A tyrosine on one helix of the target, an AraC family transcriptional regulator from an unclassified Paenibacillus, offered both a ring to pack against and a hydroxyl for hydrogen bonding. The starting design, an 87-residue minibinder, made use of both. All structures and binding effects described here were predicted by computation, and none was measured in an experiment.

Target sequence: MLATVYLSELEQQNERNTIYKVIQYVDREFRNKLKLQDLARQFHINSTYLGQLFRKQTGQGFSEYLNAKRIEEAKSLLKRTQLKISDIAVQVGFSNTDYFIDKFKLIVGVVPSVYKNENKNH

Starting binder: SEEEYAAFLETQGPAARAFLEDLRSSGFSAEVAFLAFVAERPFFDAEDALEINGIDLSDAQLLKVGRALRRLVEAERTGLSYEEVPQ

The two are predicted to dock like this:
């Protein structure tokens, strides 16, 4: 009984340590190609389980979290630079500009070009 | 299997069938089309469902899936046919 409870507590602590490391890795590396299957292999955890832990810990699915991180960086680049929309998409980790524009509008509410102009007209 | 997919398809209404056929004609497998369809749209991103099941799509492919899924949701919301919903 006590050994079983102790082992369960160790497993839960190990899971928290692993998911925190994965989240920190994603927060550093979001500009690069990240796939849940590759992260699962890298951190020695089942990919389905990692996806569940990610949602439990962050409140968002992996793809949703990753895209949100990339879009926040894109908003900053739009305000601070003269980079083309296509260059911003690549720089924040998207491999397709139209997909970037789609996700930007979904998350922010307006397309990147409108967002950029609204801030400049202040 | 393709046989299970065909049986599943016969149980669906016209908008769902048009959506599934749109994905199949775009080159997606029955497994991909099915997973995109059954992912709960408000709380379960189809992209996450595909990735959890080991399916690795390009950003361009994900854009096509996402657009098709939003078109289906709009058809269901408005009562328009899938084909009548603007892309």
């Amino acid at each position: 009984m006590l050994a079983t409870v102790y082992l369960s507590e160790l497993e839960q602590q190990n899971e928290r340590n692993t998911i925190y490391k994965v989240i920190q890795y994603v927060d550093r590396e979001f500009r690069n190609k990240l796939k849940l299957q590759d992260l699962a292999r890298q951190f020695h955890i089942n990919s389905t389980y990692l996806g569940q832990l990610f949602r439990k810990q962050t409140g968002q699915g992996f793809s949703e979290y990753l895209n949100a991180k990339r879009i926040e960086e894109a908003k900053s680049l739009l305000k601070r630079t003269q980079l083309k929309i296509s260059d911003i998409a690549v720089q924040v980790g998207f491999s397709n500009t139209d997909y970037f524009i789609d996700k930007f509008k979904l998350i922010v509410g307006v397309v990147p070009s409108v967002y950029k102009n609204e801030n400049k007209n202040h | 299997s393709e046989e299970e997919y065909a049986a599943f398809l016969e149980t669906q209404g016209p908008a769902a069938r048009a959506f599934l056929e749109d994905l199949r004609s775009s080159g997606f497998s029955a497994e991909v089309a099915f997973l995109a369809f059954v992912a709960e749209r408000p709380f379960f991103d189809a992209e996450d469902a595909l990735e959890i099941n080991g399916i690795d799509l390009s950003d361009a492919q994900l854009l096509k899936v996402g657009r098709a899924l939003r078109r289906l949701v709009e058809a269901e919301r408005t009562g328009l046919s899938y084909e009548e919903v603007p892309q």

That tyrosine, Y99, met D59, L62 and L63 of binder helix 5 and E47 of helix 4. The rest of the helix 4 contacts lay around target K35, L36, T48 and S63.

## Mutant 1: D59Y

The D59Y mutant was predicted to engage the target less strongly than the starting design did, and was dropped. Binder D59 had hydrogen-bonded to the backbone and side chain of target S95 while resting against N96 and Y99. The tyrosine could not be placed reliably, but its ring probably fitted poorly in a site suited to a small carboxylate.

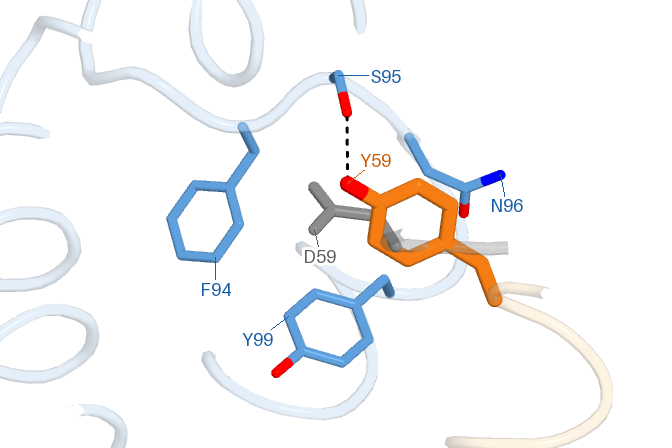
D59Y beside target F94, S95, N96 and Y99, with the old side chain gray, the new one orange and target residues blue. Dashes in these pictures mark polar contacts in a single prediction; only those that persist from model to model count as bonds in the text.

## Mutant 2: E51D

With E51D, the modelled grip on the target was tighter than before, making this the best design so far. In helix 4, both acids lay against target K35 and L36 and hydrogen-bonded to the L36 backbone. The aspartate also bonded to the backbone of Q37, a residue that E51 had held through its own main chain. The shorter side chain plausibly aligned its carboxylate better with these backbone amides. Elsewhere, binder F44 gained contact with target T48 and Q52, and binder D45 with target S63.

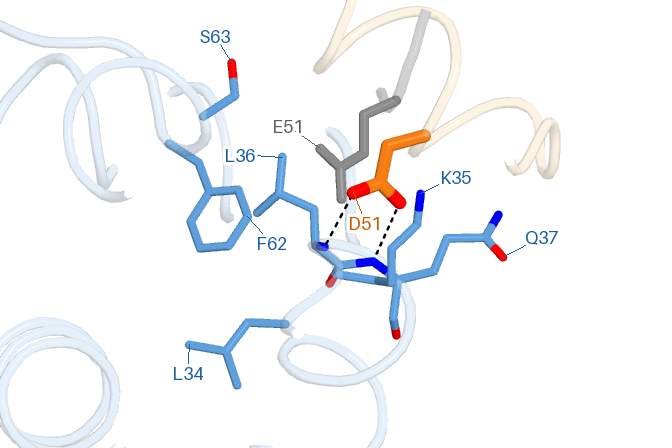
E51D with target K35, L36, Q37 and S63.

## Mutant 3: L63V

L63V decreased the binder's predicted affinity and was not kept. The helix 5 leucine had spanned target D98, Y99 and D102, whereas the shorter valine fell short of D102. A new salt bridge from binder R67 to D102 apparently did not compensate.

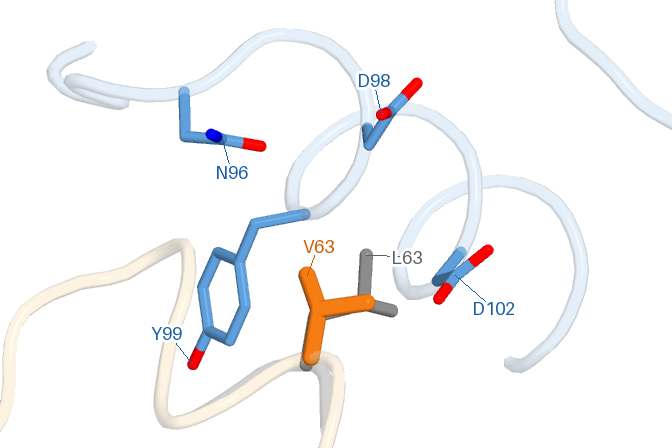
L63V facing target D98, Y99 and D102.

## Mutant 4: F43G

Modelling F43G suggested better binding, and the substitution was carried forward. This loop position only grazed target R55 with either residue, and binder F44 and D45 lost their recently gained contacts. The contacts therefore did not explain the improvement, though glycine may have eased strain in the loop.

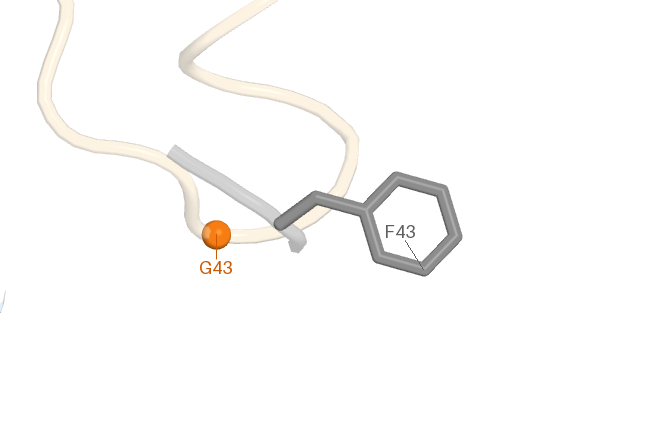
F43G, with the old binder laid onto the new pose and no target residue near enough to draw.

## Mutant 5: K64L

The K64L mutant was computed to engage the target about as strongly as the best design so far, and was not adopted. Although next to L63 in helix 5, neither side chain made lasting contact with the target.

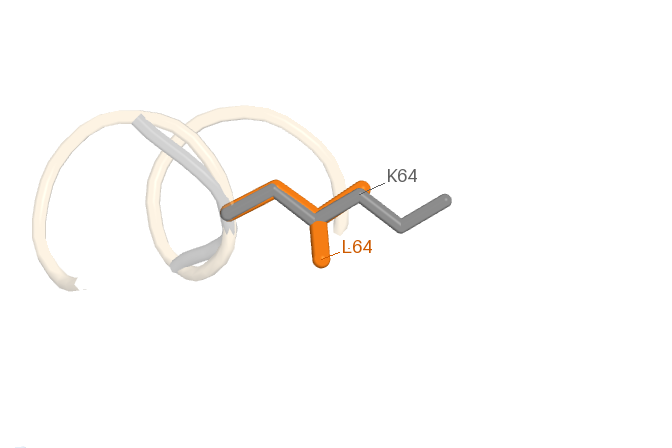
K64L, with no target residue close enough to show.

## Mutant 6: G43K/L57V

The predicted grip of G43K/L57V was far looser than before, so both loop substitutions were discarded. Binder K43 still only brushed target R55, position 57 stayed off the interface, and binder D48 lost its packing against target L36. Lysine may have been repelled by R55, or either substitution may have distorted its loop; their effects were not separated.

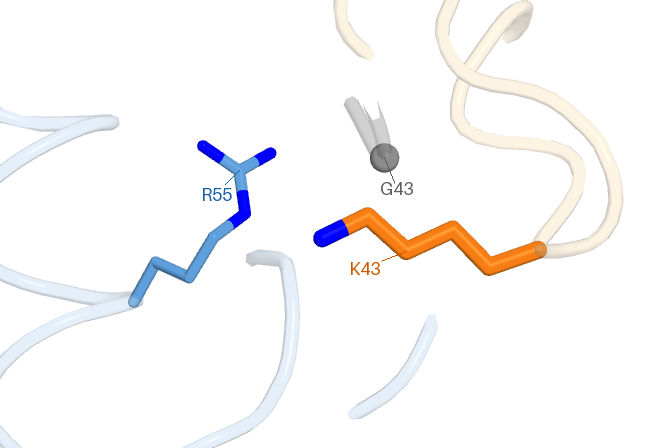
G43K near target R55, with the old binder laid onto the new pose.

## Mutant 7: D22E/V38Q

D22E/V38Q increased the computed affinity, and both substitutions joined the best design so far. Position 22 in helix 2 and position 38 in helix 3 had no persistent target contact before or after. An effect on the binder's own fold was possible, since glutamate and glutamine generally suit helices better than aspartate and valine, but neither could be credited alone.

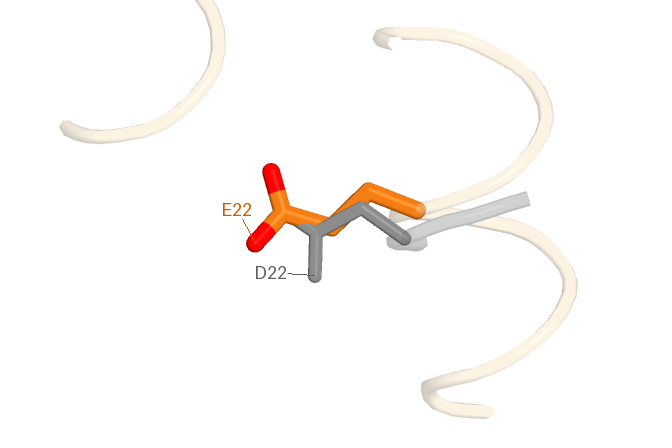
D22E, with no target residue within drawing range.

## Mutant 8: L63V

Evaluating L63V on the updated binder predicted much poorer binding, and leucine stayed. Valine again touched target D98 and Y99 but not D102. Binder R67 again bridged to D102 and binder E47 settled against Y99, yet these additions seemed a poor exchange for the reach of leucine.

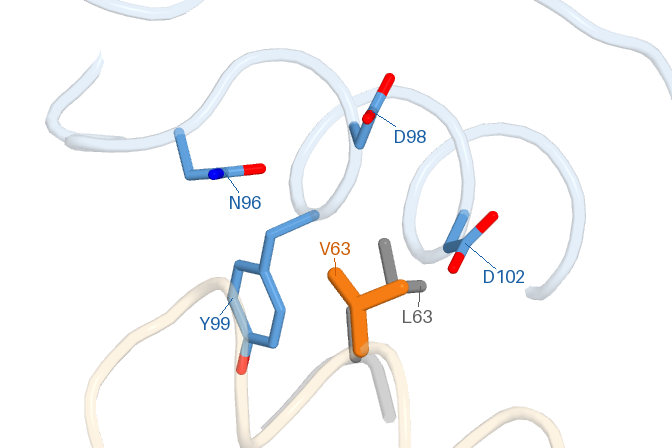
L63V with target N96, D98, Y99 and D102.

## Mutant 9: A16P

The A16P mutant was expected to engage the target about as strongly as the best design so far, and was left behind. Neither residue at this helix 2 position contacted the target consistently. Proline often disrupts helices, but no penalty was evident here.

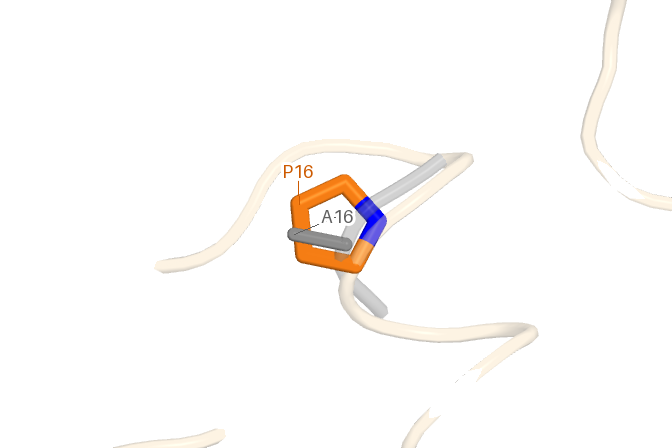
A16P, with no target residue near enough to include.

## Mutant 10: F44W

F44W left the modelled grip essentially no tighter or looser, and was not retained. The loop phenylalanine had skimmed target T48 and R55, and tryptophan skimmed Q52 instead, so the larger ring found no substantial packing. Binder G43 lost a backbone hydrogen bond to R55, perhaps offset by binder D45 no longer lying close to the like-charged target E64.

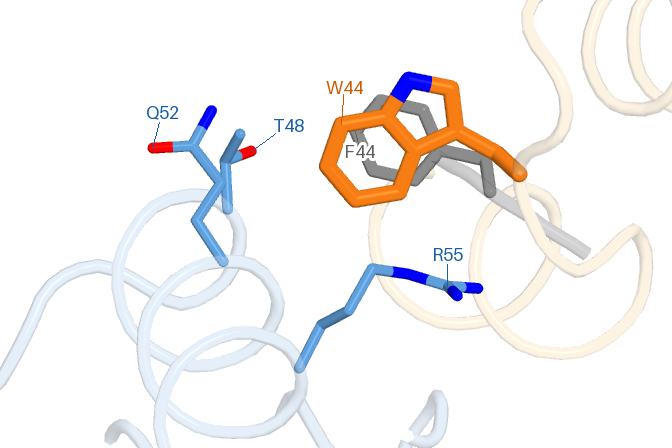
F44W near target T48, Q52 and R55.

## Mutant 11: D51Q

D51Q lowered the predicted affinity, so aspartate was kept. Glutamine preserved the packing on target K35 and L36 and the bond to the L36 backbone, and added a hydrogen bond to S63. Like the original glutamate, however, it missed the Q37 backbone. Both longer residues thus trailed aspartate, suggesting that length mattered here whatever the charge.

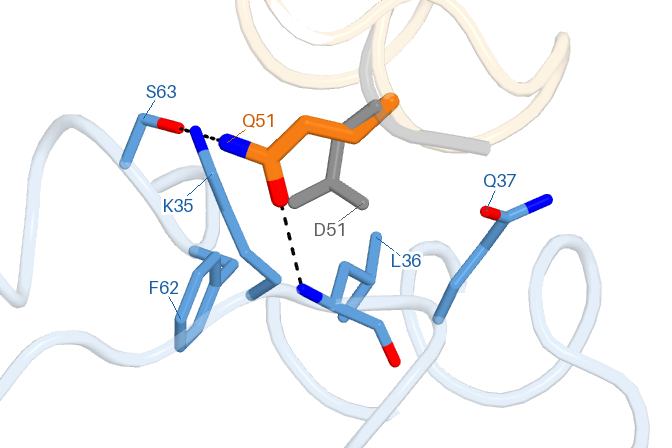
D51Q among target K35, L36, Q37, F62 and S63.

## Mutant 12: L63I

The calculation for L63I pointed to much poorer binding, and the substitution was rejected. Isoleucine, like valine, failed to pack against target D102. Binder D56 also lost a salt bridge to target K33, and binder D59 its bond to the target S95 backbone. Because isoleucine matches leucine in size, the likely problem was shape: it and valine both branch next to the main chain.

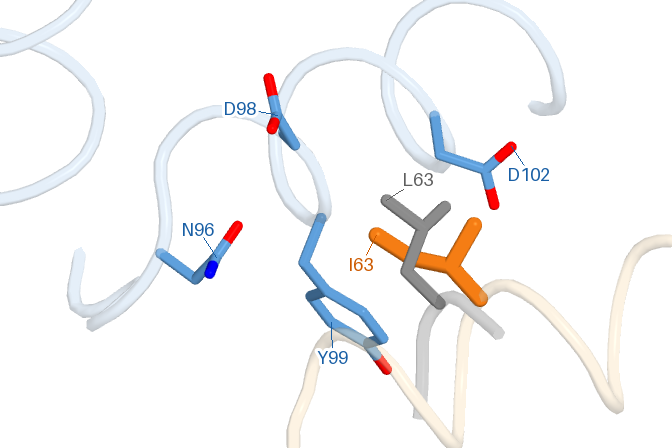
L63I facing target D98, Y99 and D102.

## Mutant 13: D59W

The D59W mutant was predicted to engage the target far less strongly than the best design so far, and was dropped. As with tyrosine, the binding arrangement was too uncertain to assign new contacts. Both results were consistent with a bulky ring being unable to replace the aspartate's hydrogen bonds to target S95.

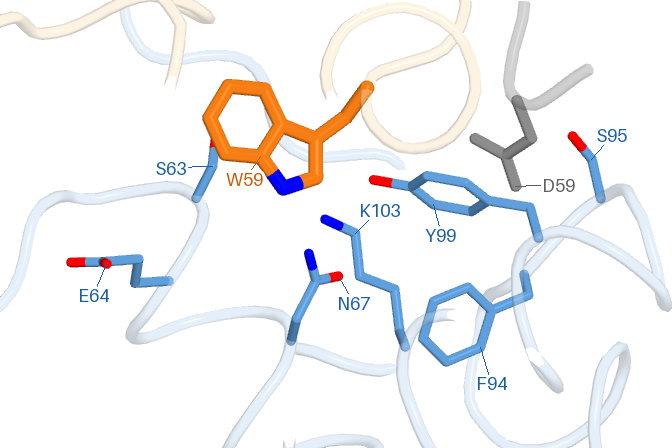
D59W laid onto the earlier design's pose, with target residues including F94, S95, Y99 and K103.

## Mutant 14: A60E

The computed grip of A60E was about the same as before, and alanine remained. Either residue at this helix 5 position made only glancing contact with target N96, and the added charge found no partner.

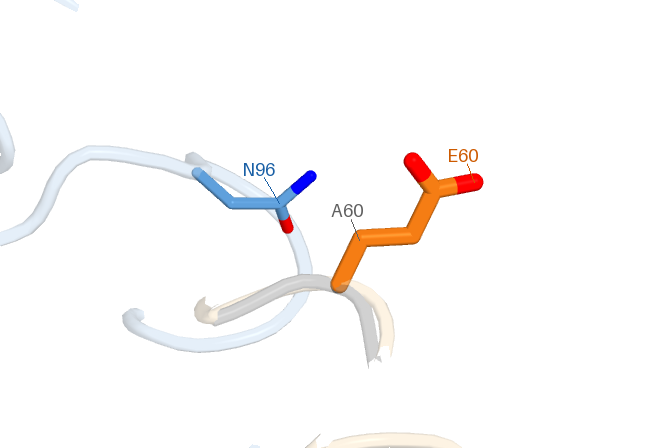
A60E beside target N96.

## Mutant 15: P42N

P42N raised the predicted affinity and entered the best design so far. Neither residue at this helix 3 position held a target contact, and the adjacent binder G43 lost its backbone hydrogen bond to target R55. The contacts offered no explanation, although replacing the rigid proline may have let the following loop relax.

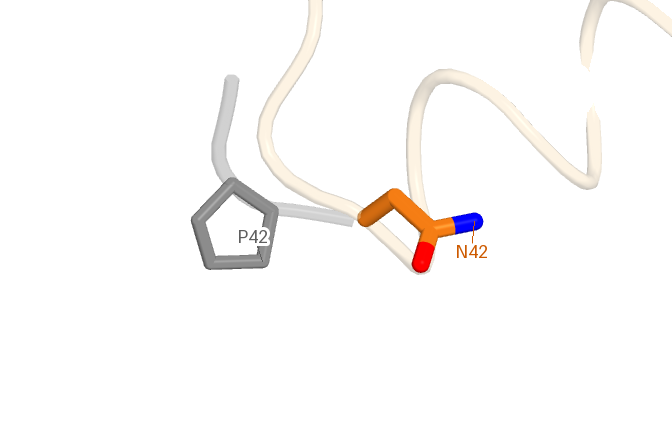
P42N, with the old binder laid onto the new pose and no target residue in drawing range.

## Mutant 16: E47A/D48S

Modelling E47A/D48S suggested much poorer binding, and both helix 4 acids were kept. Alanine gave up the hydrogen bond from E47 to target Y99 and the salt bridge to K103. D48 had packed against target L36 and F62 and bonded to the F62 and S63 backbone and the S63 hydroxyl, whereas serine retained only the S63 backbone bond. Dismantling this polar network probably caused the decline, but the mutant alone could not apportion it.

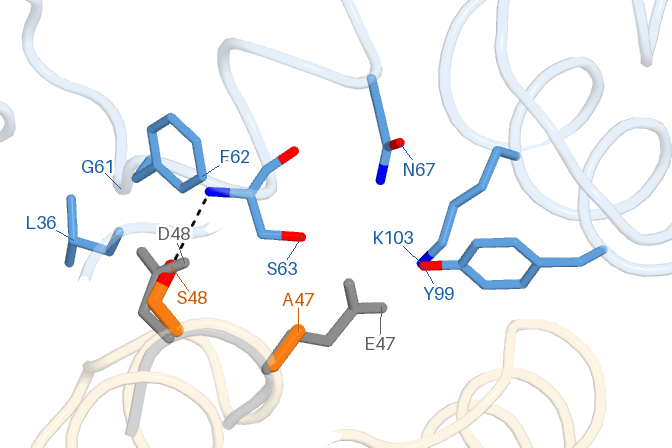
E47A/D48S with target L36, F62, S63, Y99 and K103.

## Mutant 17: I52L

The I52L mutant was computed to engage the target about as strongly as the best design so far, and was not adopted. In helix 4, leucine kept the contacts with target L36, Q37 and S47 and lost that with T48. This patch appeared to accept either hydrophobic shape.

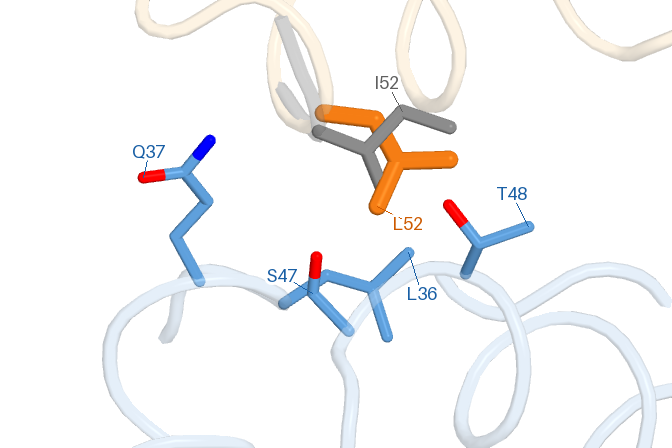
I52L against target L36, Q37, S47 and T48.

## Mutant 18: E47Q

With E47Q, the predicted grip was practically unchanged, and glutamate stayed. Glutamine still lay against target S63 and hydrogen-bonded to Y99, but lost the K103 salt bridge, while binder D48 gained packing on S63. The charge at position 47 therefore seemed dispensable, and the E47A/D48S penalty more likely arose from lost hydrogen bonds or packing.

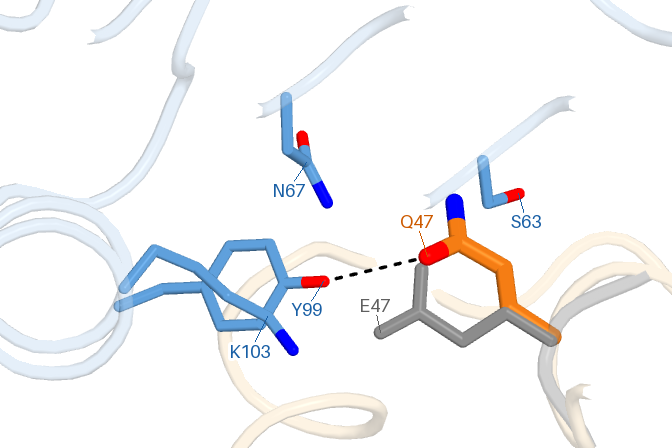
E47Q with target S63, N67, Y99 and K103.

## Mutant 19: I55L

I55L did not appreciably alter the expected affinity and was not kept. The loop isoleucine had only grazed target K35, so little was at stake when leucine lost that contact.

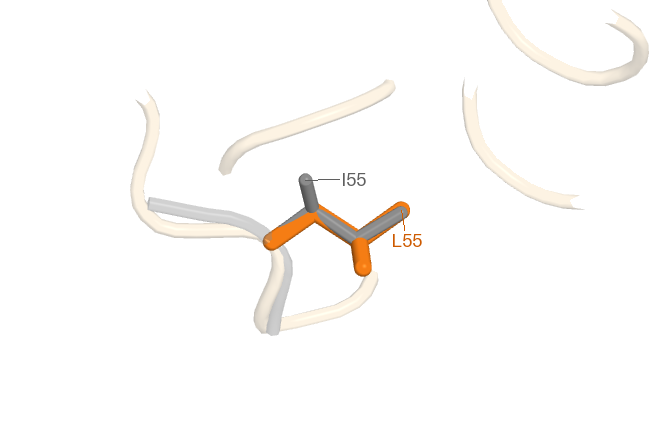
I55L, with no target residue close enough to draw.

## The final design and the target's preferences

The best design overall carried D22E/V38Q/P42N/F43G/E51D. It was predicted to bind far better than the starting design, with a confidently modelled interface.

Final binder: SEEEYAAFLETQGPAARAFLEELRSSGFSAEVAFLAFQAERNGFDAEDALDINGIDLSDAQLLKVGRALRRLVEAERTGLSYEEVPQ

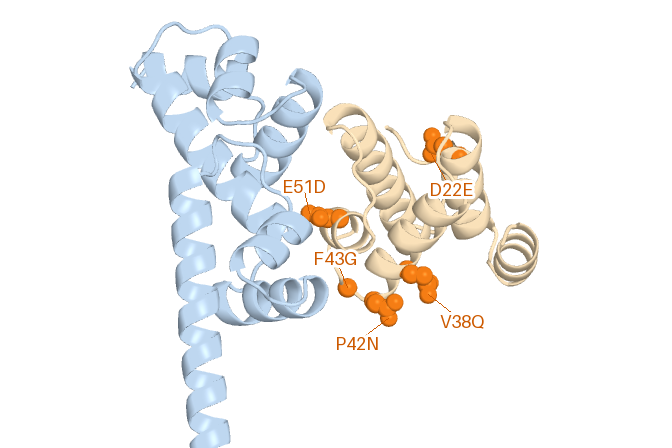
The final complex, with the target pale blue, the binder pale orange and side chains that differ from the start as orange spheres.

The predictions favored short carboxylates placed against the target backbone: binder D51 at L36 and Q37, D59 at S95, and probably D48 at F62 and S63, although D48 was never changed alone. They also favored leucine at binder position 63, lying across target D98, Y99 and D102. Position 47 accepted glutamate or glutamine as a partner for target Y99, and position 52 accepted isoleucine or leucine. Binder L62 on Y99, and salt bridges from binder D56 to target K33 and K35 and from binder R70 to target D102, completed the interface but went untested.

Outside these contacts, the predictions favored G43, N42 and the E22/Q38 pair in the binder, possibly for conformational reasons. The changes they argued against were aromatic rings at position 59, longer side chains at 51, valine or isoleucine at 63, the G43K/L57V combination, and shortening E47 and D48 together.